# Designing a minibinder against phosphocarrier protein HPr

An exposed methionine, with two leucines nearby, marks a largely helical site on the phosphocarrier protein HPr from Eubacteriales. The binder is a 69-residue miniprotein with three helices. All structures and effects described here come from computational prediction, not measurement, and real binding may differ.

Target sequence: MKQFEFALQNEHGLHARPAGLFIQTCNKFQSAVSLYKADQKYNGKSMLGILKMAASKGDVIRVEVEGTDESDAIAEIKVLIHSNFGE

Starting design: SSEAEEEAEYARDEAAIDRLVAEARRLQRAGRTREERRVIRRIWRKARKHVPAVTLRTVEEMLEMIFLQ

At the start, the binder's Ile17, Val21, Met62, Leu63 and Ile66 surround target Met47, while its Tyr10, Glu14, Ile17 and His50 meet target Leu48.

## 1. E14M and M65F

Binder Glu14, in helix 1, hydrogen-bonds to target Ser46, and binder Met65, in helix 3, rests against target Ala16 and Arg17. Replacing both is predicted to destabilize the complex greatly. No reliable binding arrangement emerges. Methionine cannot reproduce the glutamate's hydrogen bond, and a rigid phenylalanine may fit poorly.

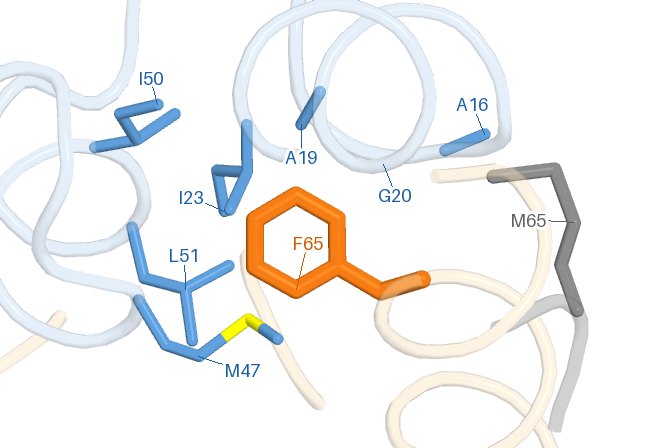
M65F laid onto the earlier pose, with the old side chain gray, the new one orange and target residues, including Ala16, Gly20 and Met47, blue. The close-ups each come from a single predicted structure, whose polar contacts are dashed; only those that persist from model to model count as bonds in the text.

## 2. A47G and M62N

Binder Ala47 grazes target Leu48 and Leu51, while binder Met62 lies against target Ala16, Met47 and Leu51. Predicted affinity decreases, and the binder's placement becomes uncertain. Polar asparagine probably suits this greasy patch poorly, and glycine may loosen helix 2.

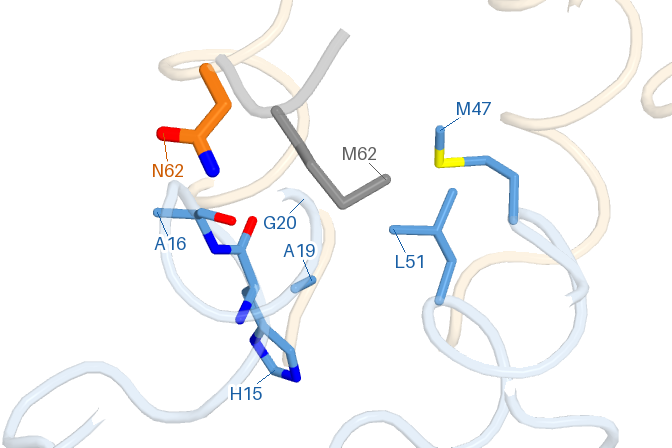
M62N overlaid on the earlier pose, near target Ala16, Met47 and Leu51.

## 3. Y10L, V51A and T58S

Three binder side chains shrink: Tyr10, which covers target Leu48 and Lys52; Val51, which meets target Leu51; and Thr58, which brushes target Ala16. Predicted affinity is much lower. The candidate has no dependable pose, perhaps because too much nonpolar surface is removed.

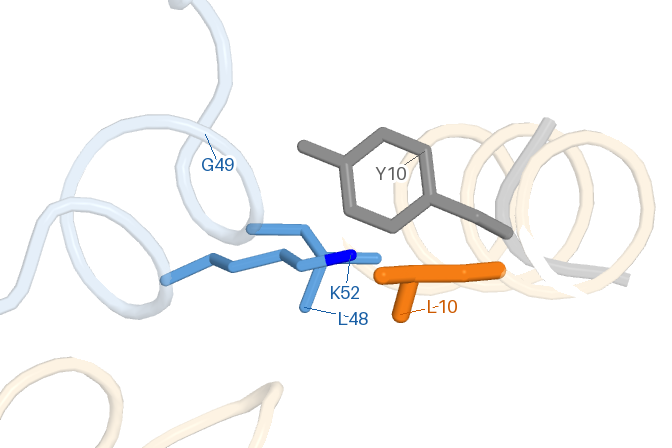
Y10L overlaid on the earlier pose, beside target Leu48, Gly49 and Lys52.

## 4. E14N and D18H

This candidate replaces binder Glu14, the partner of target Ser46, and Asp18, which lightly contacts target Ser46 and Met47. The pair is predicted to destabilize the complex. New contacts cannot be assigned, but asparagine may be too short to keep the hydrogen bond.

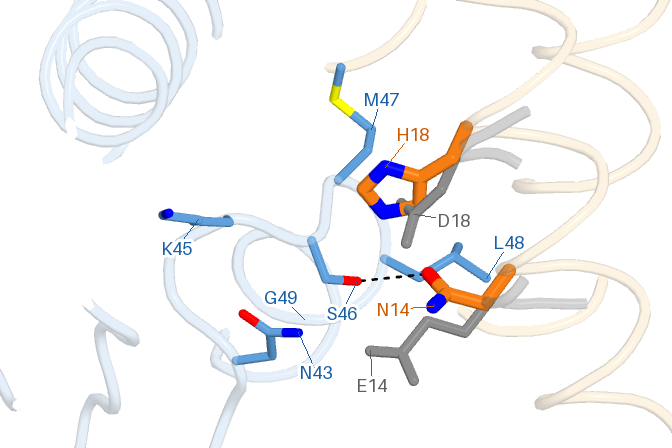
E14N and D18H with target Ser46, Met47 and Leu48.

## 5. E14K and D18Q

The same two binder acids near target Ser46 become lysine and glutamine. Predicted affinity is lower than for the best design so far, and the docking is unresolved. Lysine reverses the charge and cannot accept a hydrogen bond from the serine, which may contribute.

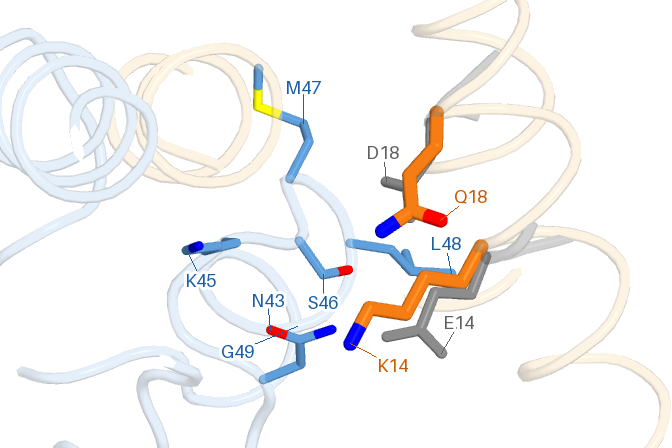
E14K and D18Q overlaid on the earlier pose, near target Lys45, Ser46 and Met47.

## 6. Y10W and E14P

Binder Tyr10 and Glu14 both touch target Leu48, and also reach target Lys52 and Ser46 respectively. With tryptophan and proline in their places, predicted affinity decreases sharply. No trustworthy pose remains. Proline removes the carboxylate and could kink helix 1, so the tryptophan cannot be judged separately.

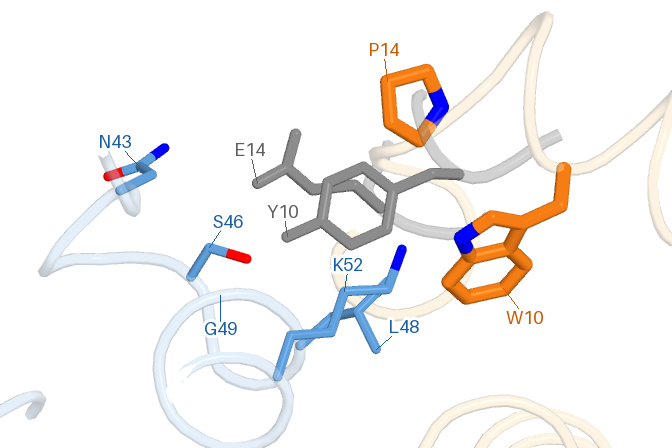
E14P and Y10W with target Ser46, Leu48 and Lys52.

## 7. D13M, D18H and T55H

These binder residues make only glancing contacts: Asp13 with target Leu48, Asp18 with target Ser46 and Met47, and Thr55 with target Ala54. The mutations are predicted to destabilize the complex severely. The binder's position is left undefined, and such faint original contacts do not explain why.

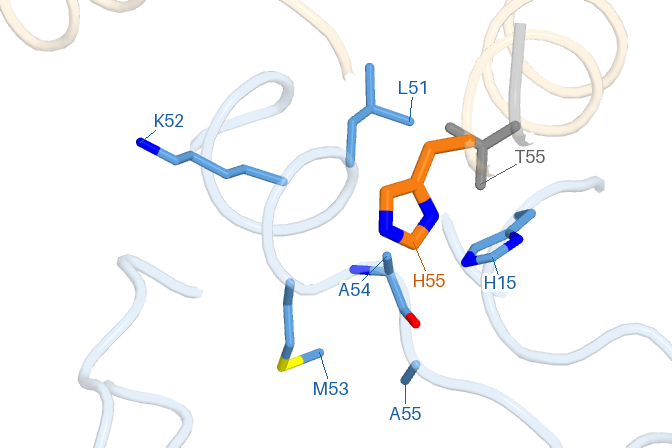
T55H overlaid on the earlier pose, near target Leu51, Lys52 and Ala54.

## 8. Y10G, P52L and E61K

Binder Tyr10 leans on target Leu48 and Lys52, binder Pro52 has no lasting contact, and binder Glu61 skims target Ala16. Predicted affinity is far lower, with no clear binding mode. Losing the aromatic ring is a plausible cause, although the altered loop or reversed charge could also matter.

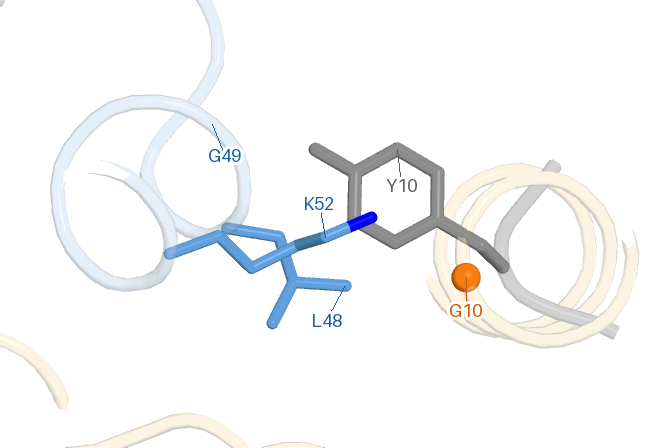
Y10G with target Leu48, Gly49 and Lys52.

## 9. D13E, E14Q and P52N

In the binder, Asp13 just reaches target Leu48, Glu14 bonds to target Ser46, and Pro52 has no regular partner. A large decrease in predicted affinity follows, and the pose is unreliable. Neutral glutamine may be a weaker partner for the serine, or the loop may need proline's rigidity.

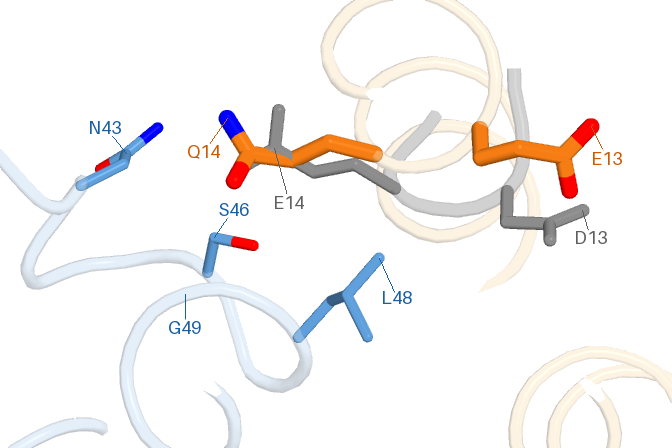
E14Q and D13E with target Asn43, Ser46 and Leu48.

## 10. E7A, V21I and Q28N

Of these residues in binder helix 1, only Val21 consistently touches HPr, at target Met47. Predicted affinity increases greatly, and all three mutations are carried forward.

Binder Ile21 still meets target Met47, but the pose shifts. Binder Tyr10 gains a hydrogen bond to the backbone of target Gly49, while binder Thr55 and Glu64 reach target Leu51 and Arg17 respectively. Binder Met62 leaves target Ala16 and Leu51, and binder Glu14 sits less snugly against target Ser46. The larger isoleucine may nudge the helix into a better position, though its effect is not isolated.

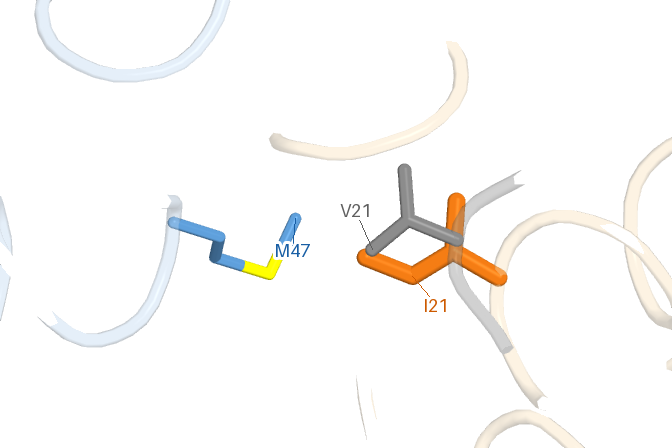
V21I beside target Met47.

## 11. A15P and E61Y

Binder Ala15 has no persistent contact, and binder Glu61 only brushes target Ala16. The two mutations are predicted to stabilize the complex greatly, making this the best design so far, and both are kept.

Binder Tyr61 lies against target Ala16 and Arg17, while binder Pro15 stays out of regular contact. The pose shifts again: binder His50 gains a backbone hydrogen bond to target Lys52, binder Val54 meets target Leu51, and binder Glu14 settles back against target Ser46. Binder Pro52, Thr55 and Glu64 give up their packing. An aromatic ring plausibly suits alanine's methyl group and arginine's long side chain, but proline may also contribute by reshaping helix 1.

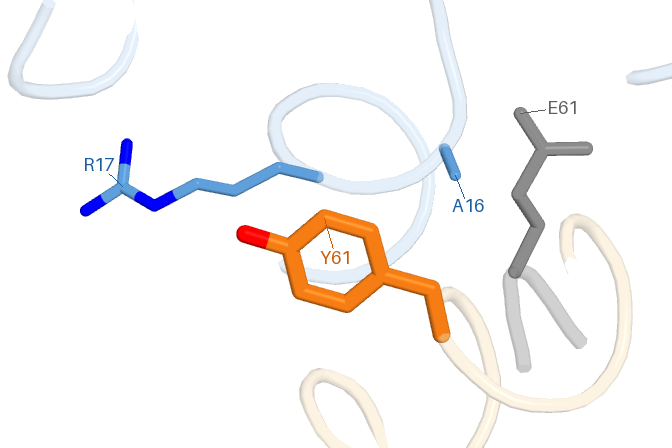
E61Y near target Ala16 and Arg17, with the old binder laid onto the new pose.

## 12. E14S, D18E and L63T

Binder Glu14 bonds to target Ser46, which binder Asp18 grazes, and binder Leu63 contacts target Met47. Predicted affinity is much lower than for the best design so far. The binder cannot be placed with confidence. Serine probably lacks glutamate's reach, and threonine offers the target methionine less nonpolar surface.

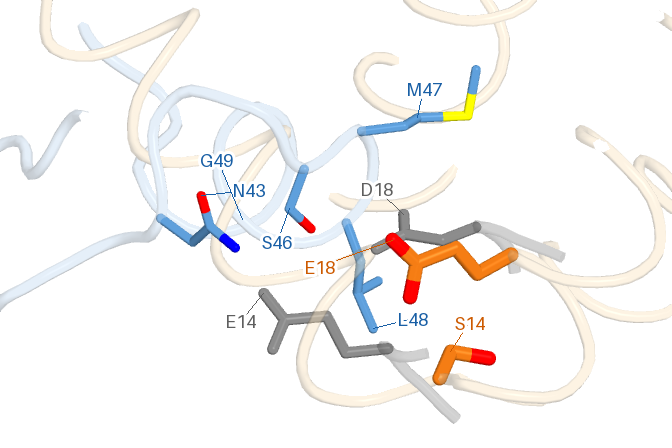
E14S and D18E overlaid on the earlier pose, near target Ser46, Met47 and Leu48.

## 13. D13T, V59I and M62I

Binder Asp13 skims target Leu48, binder Val59 meets target Met47, and binder Met62 now spans target Ala16, Ala19, Met47 and Leu51. This combination is predicted to destabilize the complex strongly.

Binder Ile62 keeps only target Ala16 and Met47, and binder Thr13 and Ile59 make no stable contact. The binder also loses the His50 hydrogen bond, Leu63's contact with target Met47 and Met65's with target Arg17. Branched isoleucine seems unable to match methionine's reach.

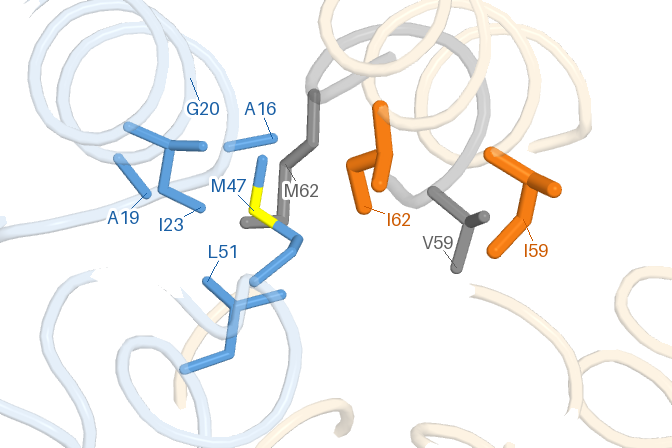
M62I and V59I with target Ala16, Ala19, Met47 and Leu51.

## 14. Y10F and I40V

Binder Tyr10 covers target Leu48 and Lys52 and bonds to the backbone of target Gly49, whereas binder Ile40 has no sustained contact. Predicted affinity decreases steeply.

Binder Phe10 retains the packing but not the hydrogen bond, and binder Tyr61 comes away from target Ala16 and Arg17. The hydroxyl may anchor the pose, although I40V could instead disturb the binder's own fold.

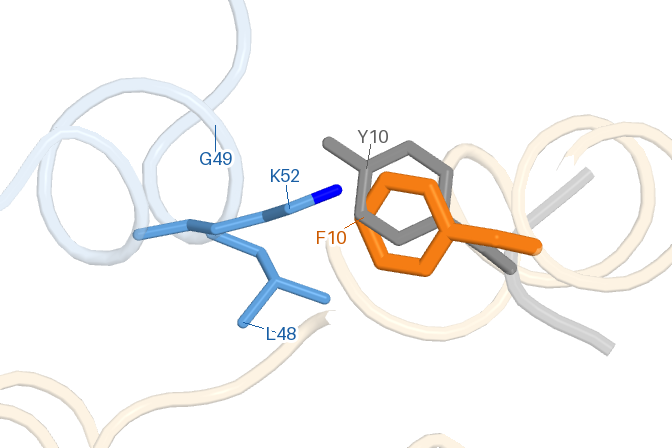
Y10F with target Leu48, Gly49 and Lys52.

## 15. I17V, M65D and L68D

Binder Ile17 rests on target Leu48, binder Met65 lies across target Arg17, Gly20 and Leu21, and binder Leu68 brushes target Leu21 and Gln24. The candidate's predicted affinity is far lower.

Binder Asp65 hydrogen-bonds to target His15, but binder Val17 and Asp68 only graze target Leu48 and Arg17 respectively. Binder His50 loses its hydrogen bond, and binder Tyr61 leaves target Arg17. The new polar contact apparently cannot repay the lost packing.

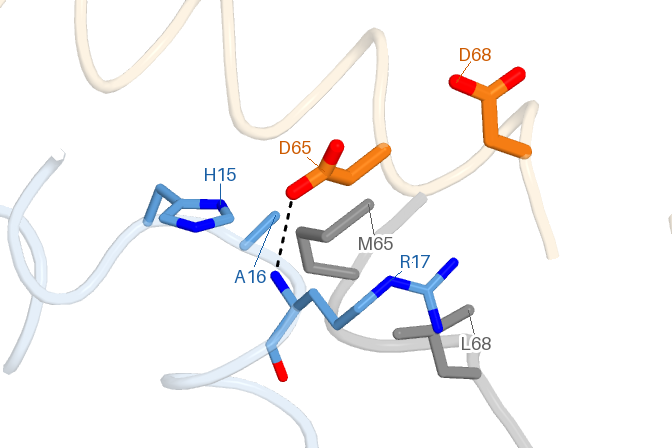
M65D and L68D near target His15, Ala16 and Arg17, with the old binder laid onto the new pose.

## 16. I17V, M62V and L63I

Binder Ile17 contacts target Leu48, and binder Met62 and Leu63 share target Met47, with Met62 extending to target Ala16, Ala19 and Leu51. These mutations are predicted to destabilize the complex.

Binder Val62 reaches only target Ala16 and Met47, while binder Val17 and Ile63 make marginal contact. Binder Met65 and Leu68 gain backbone hydrogen bonds to target Gln24, but the binder loses the His50 bond, Val54's contact with target Leu51 and Ile66's with target Gly20. Side-chain length and shape appear to matter even when every replacement is hydrophobic.

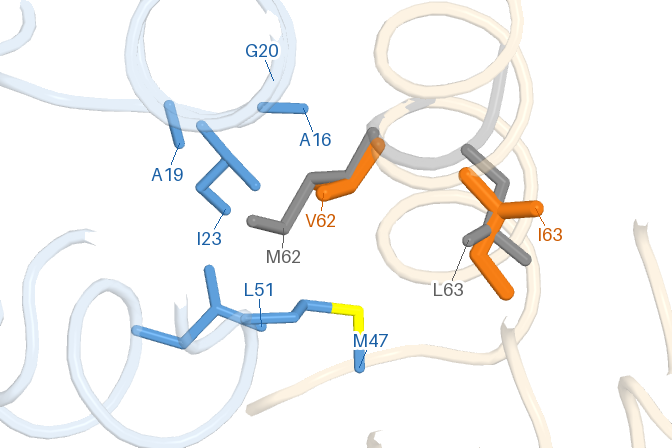
M62V and L63I with target Ala16, Ala19, Met47 and Leu51.

## The best design and what HPr wants from a binder

Candidate 11 is the best overall. It carries E7A, A15P, V21I, Q28N and E61Y, with a confidently modelled interface and much higher predicted affinity than the starting design.

Final design: SSEAEEAAEYARDEPAIDRLIAEARRLNRAGRTREERRVIRRIWRKARKHVPAVTLRTVEYMLEMIFLQ

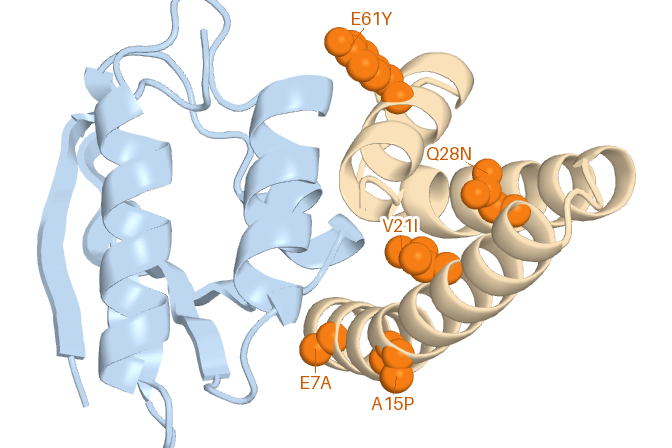
The whole final complex, with the target pale blue, the binder pale orange and side chains that differ from the start as orange spheres.

The predictions favor a close hydrophobic fit around target Met47, Leu48 and Leu51, supplied by the binder's Ile17, Ile21, Val51, Val54, Val59, Leu63 and long, flexible Met62. Along the target helix from Ala16 to Ile23, they favor an aromatic residue at binder position 61 and nonpolar side chains at 65 and 66.

Hydrogen bonds border this patch. The preferred binder has tyrosine at position 10 for the backbone of target Gly49, glutamate at 14 for target Ser46, and a backbone bond linking its His50 to target Lys52.

The predictions disfavor replacing binder Tyr10 or Glu14, putting shorter branched or polar residues at position 62, and trading packing for acidic groups at 65 and 68. Every candidate combines mutations, so each preference at a single position remains an inference.